Target, a putative Se/S carrier protein-like domain-containing protein from a Deltaproteobacteria bacterium: MSAVGGSERENKPGEAQGVFQHPTSNNSHPIFIATFSSTHNALKAEKALKEKDAPFKLMPTPKKLAAFCSLSILFEEKDRLLIEDILRKSKVKTAAIYKKGEDNYVEM

Starting design, an antibody Fv with a heavy and a light chain: VH: EVQLVESGGGVVQPGRSLRLSCAASEFNFEFYKMHWVRQAPGKGLEWVALIYQDGSEKYYADSVKGRFTISRDNSKNTLYLQMNSLRAEDTAVYYCARRVYVSPNFGGKELVWGQGTTVTVSS VL: EIVMTQSPAFMSATPGDKVNISCKASQDFGSWVNWYQQKPGEAAIFIIQEASILAPGISPRFSGSGYGTDFTLTINNIESEDAAYYFCLQNDGNSLTFGGGTKVEIK

Here is the predicted structure of the unmutated complex.
């Protein structure tokens, strides 16, 4: 059985919403990449994230990024604060964090 | 909405094999550790196996170790359970499940599973 | 092996009752136990995080307590919609350990 994504959105009976907005679902797919100063730090990050059941993927650092090591962590925007909290508490520092675009990466 | 759909269950004789599949959609499957759990008739839930995001680490309950193999194909968003040497006590509804870390500072639903697929092992 | 022992296996309650469901772990997990509710034909929903933290959107009639090995789910002022299967789950690392479950019926 699956129980995910129940809508918490409430209409406020005393307050009219005059304009319907099409939901923007950028939260469902924006991807971030964290880079590290060394392979050791990247693997330490992987271990910490796995132990805390964080959603992420370890991958080779894209060649377009000027990074110190060859391993990076991918994760969704919605999980960014969780990922950063886990890494901070595990004393793992990222070198940079990028938002992945269609053809580019934007440093955050 | 996150979707997990199990399939491949059936009725088989002891000693035979079955392969279960779990099709995942509406989330980035490759970012998540995945589990199999089962529920025998009239019994509680029992964890069966775990596989990490890249397939690098796998863990099994003692009751199935050596007989079951968990695997995943991230290109197809599919989780698998190969069940060999099936026994009557393996009779259960099998669910695939996704789990996410939850800390006091981060709320949310942390365990999602599908509708299940039924495996019956009997002579 | 980690075992979660849950009791009772079944109970019947009257609307307005206070209900307690117990879960005991075979080893100390601090507060790392979650509670779930599963209605017939429906997906299980998450109700209590880490022994005592109410999940978002869950009625405050539900509460949890416990630490170490002994954990309790409490349903205050039970209502007919609370008829469900309830189970505890150890929220730790690389395995999931479930309690045996409690079926709650409302008269």
């Amino acid at each position: 059985m699956s129980a995910v994504g129940g809508s918490e959105r409430e209409n406020k009976p005393g307050e009219a919403q005059g304009v319907f907005q099409h939901p923007t679902s950028n939260n469902s797919h924006p991807i971030f990449i964290a880079t590290f100063s060394s392979t050791h730090n990247a693997l330490k990050a992987e271990k910490a994230l796995k132990e805390k059941d964080a959603p992420f993927k370890l991958m080779p650092t894209p060649k377009k990024l000027a990074a110190f090591c060859s391993l990076s962590i991918l994760f969704e925007e919605k999980d960014r604060l969780l990922i950063e909290d886990i890494l901070r508490k595990s004393k793992v520092k990222t070198a940079a964090i990028y938002k992945k675009g269609e053809d580019n990466y934007v440093e955050m | 909405e996150v979707q997990l759909v199990e399939s491949g269950g059936g009725v088989v004789q002891p000693g035979r094999s079955l392969r279960l599949s779990c099709a995942a959609s509406e989330f980035n499957f490759e970012f998540y550790k995945m589990h199999w759990v089962r529920q025998a008739p009239g019994k509680g839930l029992e964890w069966v196996a775990l596989i990490y995001q890249d397939g690098s680490e796998k863990y099994y309950a003692d009751s199935v170790k050596g007989r079951f193999t968990i695997s995943r194909d991230n290109s197809k968003n599919t989780l698998y359970l190969q069940m060999n040497s099936l026994r009557a006590e393996d009779t259960a509804v099998y669910y695939c499940a996704r789990r996410v870390y939850v800390s006091p500072n981060f709320g949310g639903k942390e365990l999602v599973w599908g509708q299940g697929t039924t495996v019956t092992v009997s002579s | 092996e980690i075992v979660m022992t849950q009791s009772p296996a079944f109970m019947s309650a009257t609307p307005g009752d206070k209900v307690n469901i117990s879960c005991k772990a075979s080893q100390d997990f601090g507060s790392w136990v979650n509670w779930y509710q599963q209605k017939p034909g429906e997906a299980a929903i998450f109700i209590i995080q880490e022994a005592s933290i109410l999940a978002p959107g869950i009625s405050p009639r539900f509460s949890g307590s416990g630490y170490g090995t002994d954990f309790t789910l409490t349903i205050n002022n039970i209502e007919s919609e609370d008829a469900a299967y309830y189970f505890c789950l150890q929220n730790d690392g690389n395995s999931l350990t479930f309690g045996g479950g409690t079926k709650v019926e409302i008269k």

Residues are numbered sequentially along each chain, not by an antibody scheme. Every structure and every outcome here is computed: what we follow is a predicted shift in binding, never a measured one.

The site on the target combines a greasy patch (I31, P55, F56, L74, F75, L81, L82) with many charges, mostly lysines (K50, K52, K57, K78) but also acids (E46, E76, D53). In the starting model the heavy chain does most of the work. In CDR-H1, N28 hydrogen-bonds to target E76, E30 pairs with K57, F31 lies over the greasy patch, Y32 meets P55 and K78, and K33 pairs with D53. CDR-H2 adds Y52, Q53 and S56 around K50 and A54, and CDR-H3 brings R99 to D53, with Y101 and F106 against L82. The light chain touches only the target's first few residues.

## Round 1: heavy-chain R99K/V100T/G107A

All three mutations fall in CDR-H3. R99 packs against target D53 and forms a salt bridge with it; V100 and G107 have no lasting contact with the target. Predicted affinity rises clearly, and the triple mutant becomes the parent sequence. K99 keeps the salt bridge but loses the packing, T100 only grazes D53 and P55, and A107 still touches nothing. The charge pairing survives, but these contacts don't explain the gain, and the three mutations can't be separated.

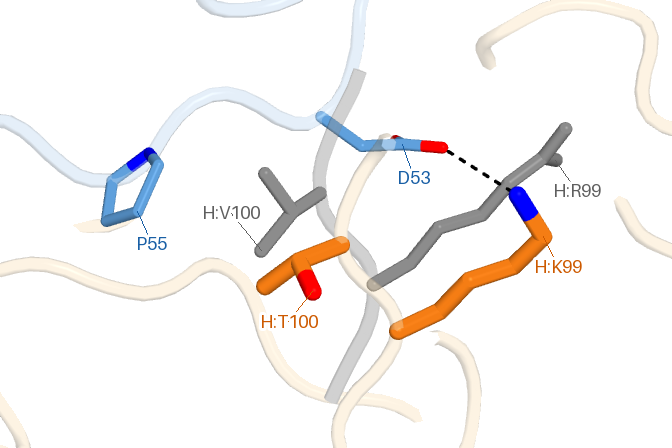
Heavy-chain R99K and V100T near target D53 and P55, with the old side chains in gray, the new ones in orange and the target's residues in blue. These views use one predicted model apiece and draw its polar contacts as dashes; a bond that most other predictions lack is treated as absent in the text.

## Round 2: heavy-chain F31Y

F31, in CDR-H1, packs on target I31, P55, F56, K57, L74, F75 and E76, while its backbone hydrogen-bonds with that of F56. Tyrosine keeps the ring and adds a hydroxyl. The single mutation is computed to be unfavorable, so the parent sequence stays. Y31 holds the backbone bond and most of the packing but no longer reaches I31 or L74. A likely reason is that a polar hydroxyl suits this greasy pocket less well than a plain ring.

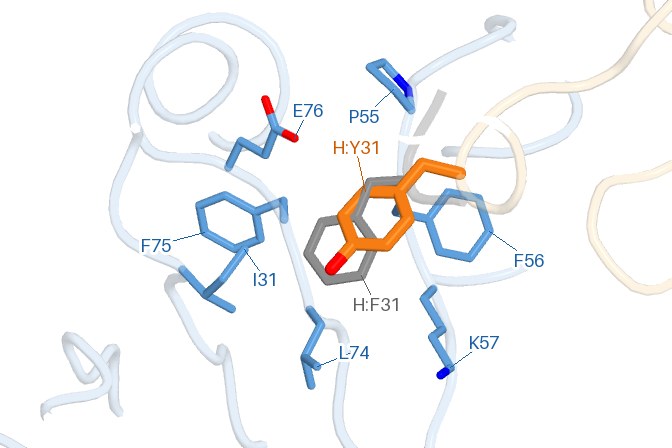
Heavy-chain F31Y with target I31, P55, F56, K57, L74, F75 and E76.

## Round 3: heavy-chain E26L/F31H/Y32F

This set changes three residues at or near CDR-H1. E26 makes no steady contact with the target. F31 fills the greasy patch, and Y32 packs on target P55 and hydrogen-bonds to K78. Histidine is smaller and more polar than phenylalanine, and Y32F removes only a hydroxyl. The triple mutant scores far below the parent sequence and is dropped. The model gives no reliable binding arrangement, so there are no new contacts to compare. Losing greasy surface at 31 and the hydroxyl at 32 may both contribute, but the round can't apportion blame.

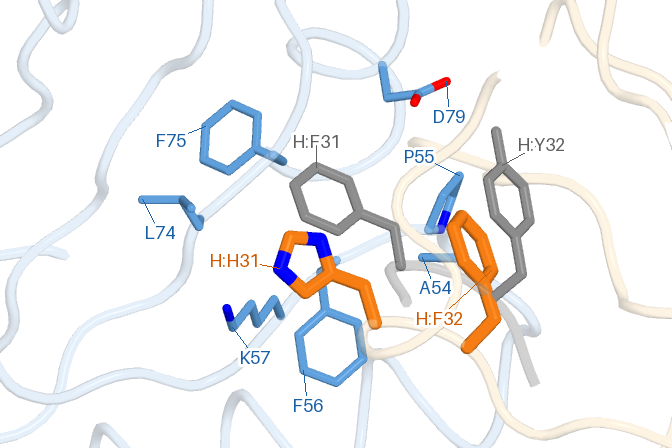
Heavy-chain F31H and Y32F, laid onto the earlier design's pose, with target A54, P55, F56, K57, L74, F75 and D79.

## Round 4: heavy-chain N28Y/K33R/Q53E

N28 hydrogen-bonds to target E76. K33 pairs with D53 and also bonds to the backbone of K50. Q53, in CDR-H2, bonds to the backbone of A54. The mutations bring in a large aromatic ring, a different positive side chain and a negative charge. Taken together, they leave predicted affinity about where it was, and the parent sequence is kept. Y28 now packs on P23, I31 and E76 and bonds to the backbone of H29; R33 repeats what K33 did; E53 loses its hydrogen bond and merely brushes K50 and F56. Gains at 28 may offset the loss at 53, though nothing here isolates either.

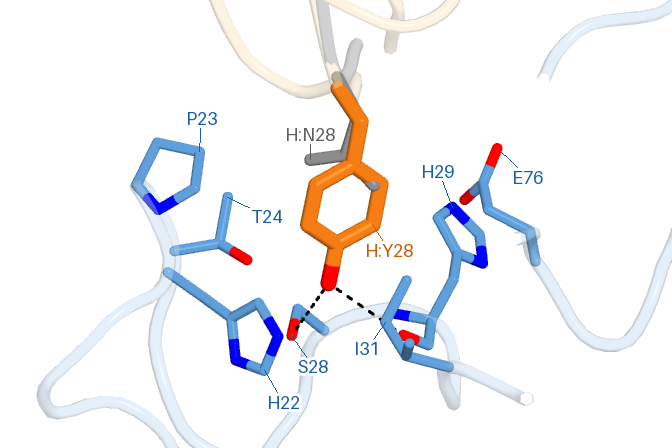
Heavy-chain N28Y with target H22, P23, T24, S28, H29, I31 and E76.

## Round 5: heavy-chain Q53R

Here position 53 changes alone. Q53 is neutral and hydrogen-bonds to the backbone of target A54, with K50 close by. Arginine is longer and positively charged. Predicted affinity falls steeply, and the mutation is not carried forward. No trustworthy pose emerges, so R53's contacts can't be read. Repulsion from the target's lysines is a plausible cause.

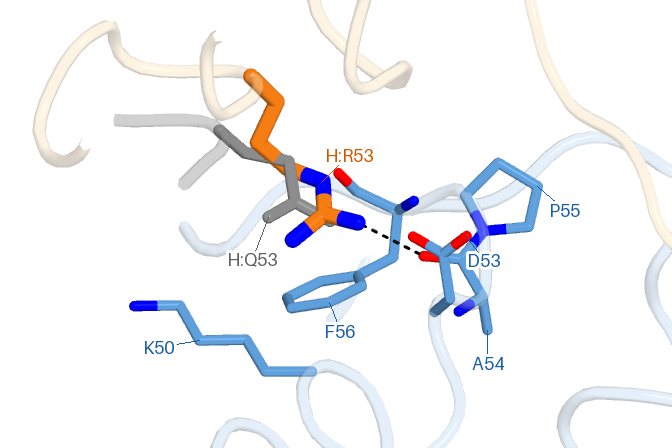
Heavy-chain Q53R with target K50, D53, A54, P55 and F56.

## Round 6: heavy-chain N28D/F31G/F106L

N28 bonds to target E76, F31 covers the greasy patch, and F106, in CDR-H3, packs on L81, L82 and D85. The replacements put an acid opposite an acid, remove a whole side chain, and trade an aromatic ring for a smaller greasy group. The combination is expected to hurt badly, and the parent sequence stands. The predicted complex is too uncertain to show new contacts. Stripping F31 to glycine removes a great deal of greasy surface, which probably matters, but the other two mutations may share the damage.

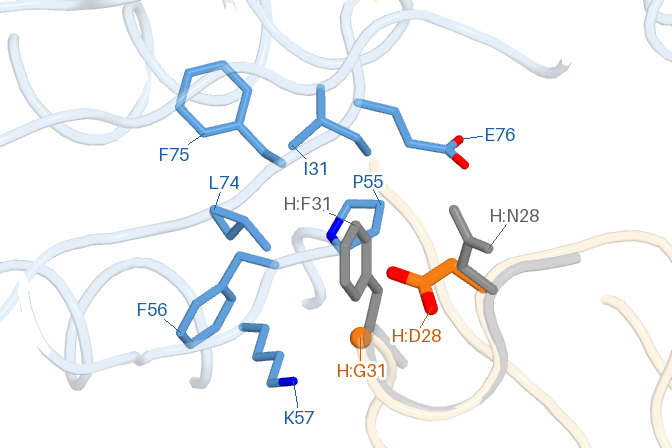
Heavy-chain N28D and F31G, laid onto the earlier design's pose, with target I31, P55, F56, K57, L74, F75 and E76.

## Round 7: heavy-chain S103A

S103 sits in CDR-H3 without a lasting contact with the target, and alanine simply removes its hydroxyl. Predicted affinity is clearly higher, and S103A joins the parent sequence. A103 touches nothing either, but the pose shifts around it. Heavy-chain K33 now packs on K50, Y101 bonds to the backbone of K52, and K109 pairs with D53. In exchange, a backbone bond between Y101 and D53 is lost, as is one from light-chain N91 to D53. The benefit seems indirect, perhaps through the way the loop settles.

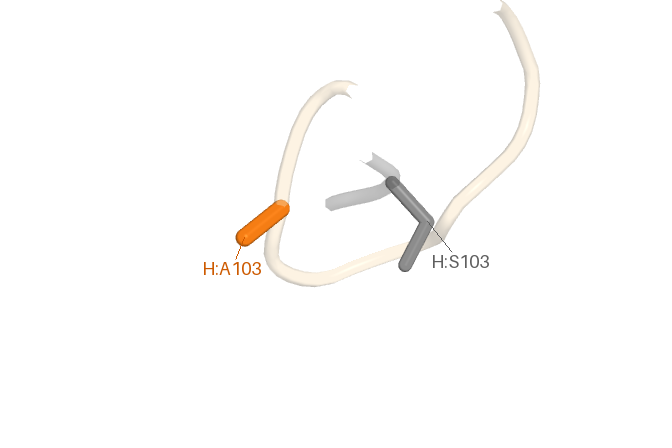
Heavy-chain S103A, with no target residue close enough to be drawn.

## Round 8: heavy-chain Y32R/Y52W/K99R

Y32 packs on target P55 and bonds to K78, Y52 packs on K50, and K99 pairs with D53. The mutations place a positive charge at 32, a larger ring at 52 and arginine back at 99. The triple mutant is computed to be strongly unfavorable and is set aside. Its binding arrangement is unresolved, so its contacts say nothing. R32 would sit near K78, where like charges should repel, but this round alone can't single it out.

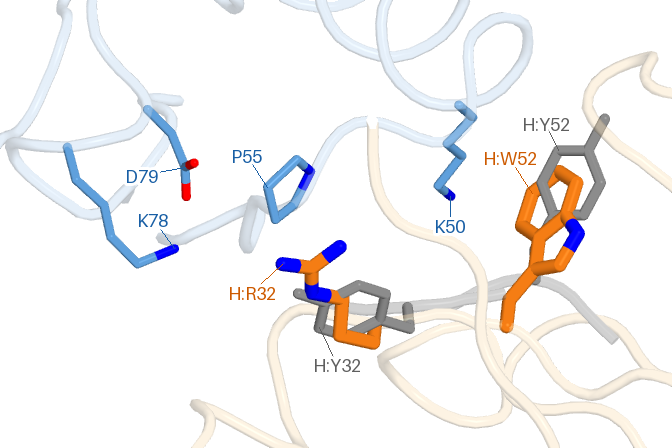
Heavy-chain Y32R and Y52W with target K50, P55, K78 and D79.

## Round 9: heavy-chain Y32R

The same change at 32 is now made alone, replacing the tyrosine that packs on target P55 and bonds to K78. Once more predicted affinity drops by a large margin, and Y32 stays. There is again no dependable pose. This single mutation is enough to do severe predicted harm, consistent with charge repulsion from K78 and the loss of an aromatic ring.

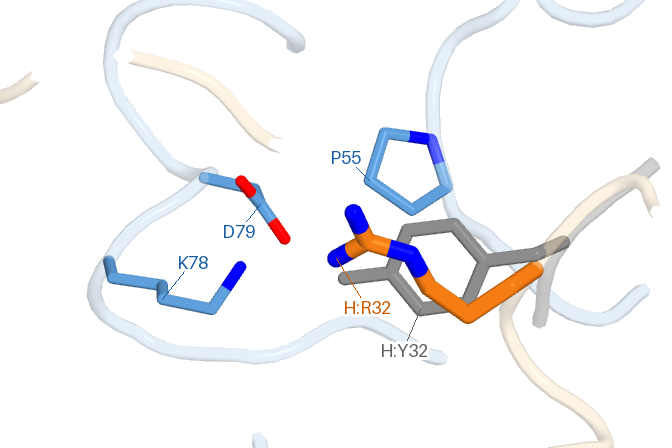
Heavy-chain Y32R, laid onto the earlier design's pose, with target P55, K78 and D79.

## Round 10: heavy-chain E30M/K99R/Y101S

E30 packs on target K57 and forms a salt bridge with it. K99 pairs with D53. Y101 packs on K52 and L82 and bonds to the backbone of K52. Methionine removes a charge, arginine keeps one, and serine gives up a large ring. The set scores far below the parent sequence, which remains. The prediction settles on no clear interface. Losing the charge at 30 and the ring at 101 are both reasonable suspects, but they can't be told apart.

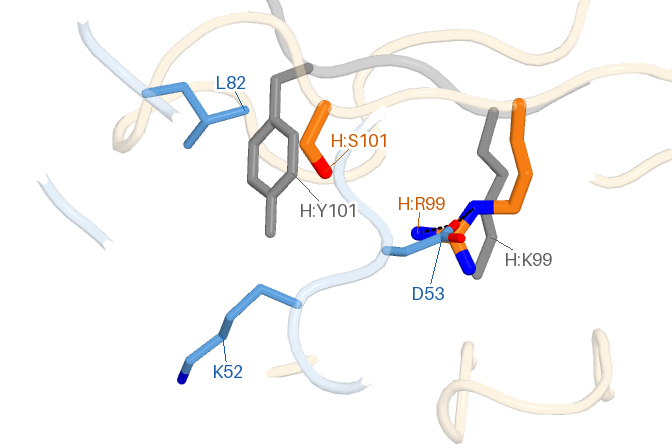
Heavy-chain K99R and Y101S with target K52, D53 and L82.

## Round 11: heavy-chain K99R/L111E and light-chain D92S

K99 holds its salt bridge to target D53. L111, late in CDR-H3, and light-chain D92, in CDR-L3, have no steady contact with the target. This combination is expected to help, plainly so, and all three mutations enter the parent sequence. R99 keeps the salt bridge and packs on D53 as well, while E111 and S92 still touch nothing. Arginine's broader charged group may use D53 more fully, but the share owed to each mutation is unknown.

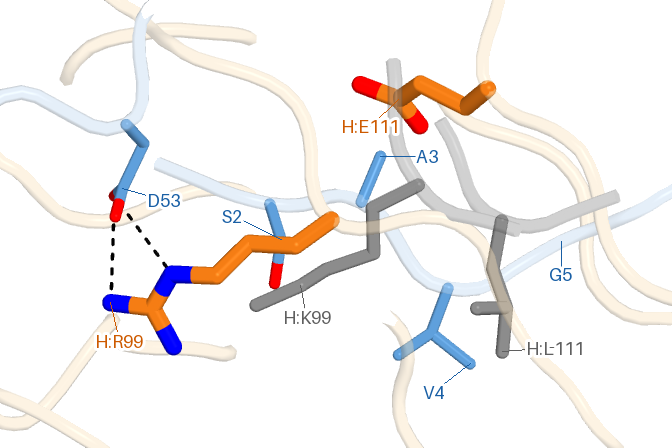
Heavy-chain K99R and L111E with target S2, A3, V4, G5 and D53.

## Round 12: heavy-chain Y32T/Q53D/E111S

Y32 makes its usual contacts with target P55 and K78, Q53 now bonds to the backbone of F56, and E111 touches nothing. Predicted affinity is much lower with the three mutations, so none is kept. T32 only skims P55 and loses the bond to K78. D53 gains a salt bridge with K57, and S111 stays clear of the target. The new charge pair evidently doesn't rescue the set; the lost ring at 32 is a likely contributor.

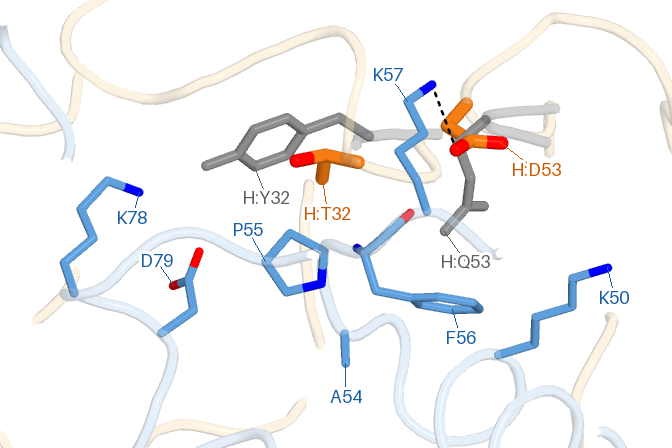
Heavy-chain Y32T and Q53D with target K50, A54, P55, F56, K57, K78 and D79.

## Round 13: light-chain L96I

L96 lies in CDR-L3, away from the target, and isoleucine is an equally greasy side chain of different shape. Even so, the mutation is computed to be highly unfavorable, and L96 is retained. I96 makes no contact, but the pose shifts: heavy-chain R99 no longer packs on D53, and Y101 leaves P55. Heavy-chain K33, Q53 and Y101 pick up other contacts with D53 and A54. The contacts don't account for so large a drop.

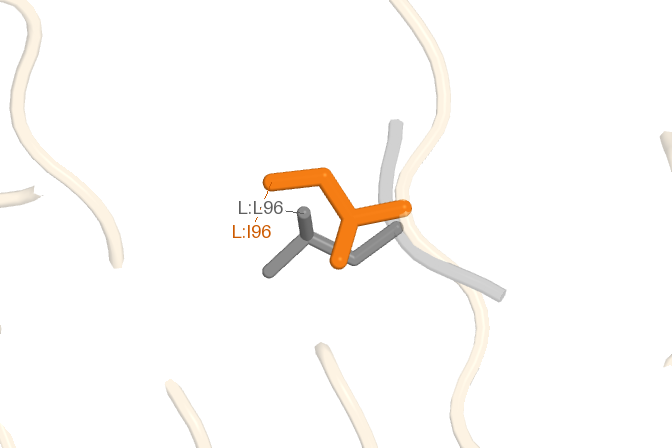
Light-chain L96I, with the old binder laid onto the new pose and no target residue close enough to be drawn.

## Round 14: light-chain N34D

N34, in CDR-L1, has no steady contact with the target, and aspartate swaps its neutral amide for a negative charge. Predicted affinity falls, though less drastically than in the previous round, and N34 stays. D34 doesn't touch the target either, so the contacts offer no explanation.

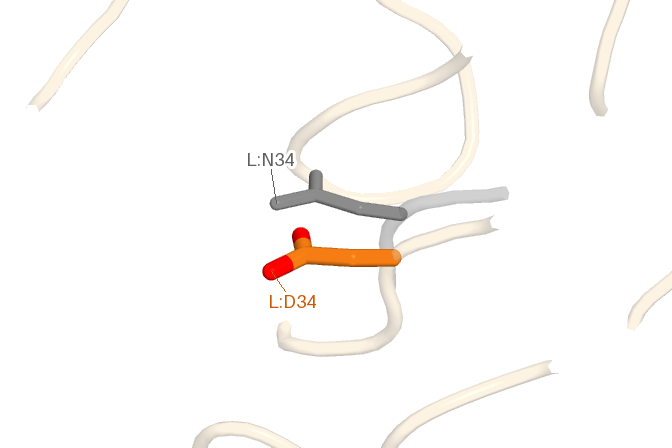
Light-chain N34D, with the old binder laid onto the new pose and no target residue close enough to be drawn.

## Round 15: heavy-chain T100V/A103S/F106Y

In CDR-H3, T100 grazes target D53, A103 grazes L82, and F106 packs on L81 and L82. The set makes 100 greasier, restores serine at 103 and adds a hydroxyl at 106. It scores far below the parent sequence and is rejected. V100 and S103 keep their slight touches, but Y106 loses its hold on the leucines. That lost greasy contact probably contributes, without proving that the other two are harmless.

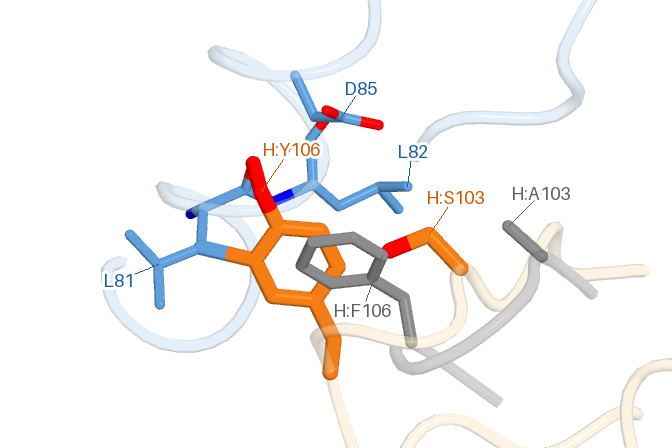
Heavy-chain A103S and F106Y with target L81, L82 and D85.

## Round 16: heavy-chain T100I

T100 is now tested alone, with only a light touch on target D53. Isoleucine is bulkier and lacks the hydroxyl. The mutation is expected to hurt, and T100 is kept. I100 grazes D53 just as threonine did, so the direct contact doesn't explain the fall; a poorer fit for a bulky, greasy side chain in this loop is only a possibility.

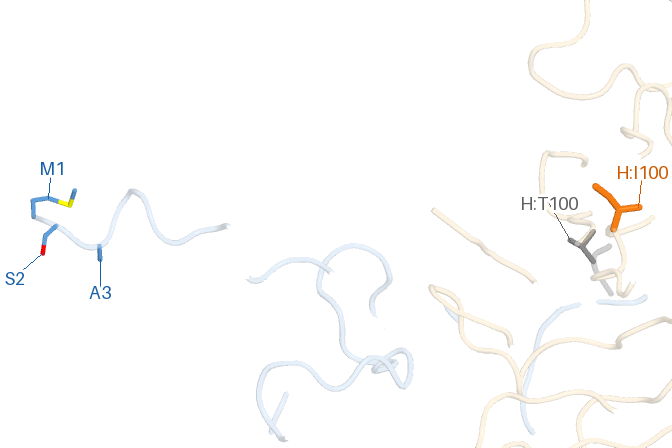
Heavy-chain T100I with target M1, S2 and A3.

## The design that stands

The best design is the parent sequence left by round 11: VH: EVQLVESGGGVVQPGRSLRLSCAASEFNFEFYKMHWVRQAPGKGLEWVALIYQDGSEKYYADSVKGRFTISRDNSKNTLYLQMNSLRAEDTAVYYCARRTYVAPNFAGKEEVWGQGTTVTVSS VL: EIVMTQSPAFMSATPGDKVNISCKASQDFGSWVNWYQQKPGEAAIFIIQEASILAPGISPRFSGSGYGTDFTLTINNIESEDAAYYFCLQNSGNSLTFGGGTKVEIK

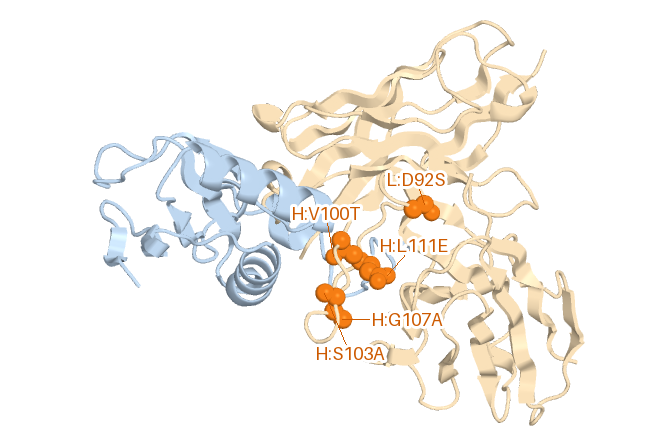
The whole final complex, with the target in pale blue, the binder in pale orange and the side chains that differ from the start as orange spheres.

It differs from the start by heavy-chain V100T, S103A, G107A and L111E and light-chain D92S; position 99 has returned to arginine. Its predicted affinity is far higher than the starting design's, and its modelled interface is confident.

## What this target wants from a binder

The predictions favor a heavy chain that joins a greasy core to well-placed charges. At 31, keep phenylalanine: tyrosine alone lowers predicted affinity, and histidine and glycine appear only in sets that fail. At 32, keep tyrosine, which offers a ring to P55 and a hydrogen bond to K78; arginine alone is severely unfavorable, and threonine and phenylalanine fare badly in company. F106 against L81 and L82 looks worth keeping, though leucine and tyrosine were never tested there alone.

Match charge to charge. A positive side chain at 33 and 99 suits D53, and either lysine or arginine can serve in a well-predicted design. E30 suits K57, though its removal was tried only alongside other changes. Avoid arginine at 53, close to the target's lysines. Glutamine is the safe choice there: glutamate passes in a neutral set, while aspartate sits in a failing one despite gaining a salt bridge.

Finally, respect residues that barely meet the target. Alanine is favored over serine at heavy-chain 103, and threonine over isoleucine at 100. In the light chain, L96 and N34 are best left alone. Contacts don't explain these effects, so a position far from the interface shouldn't be assumed free to change.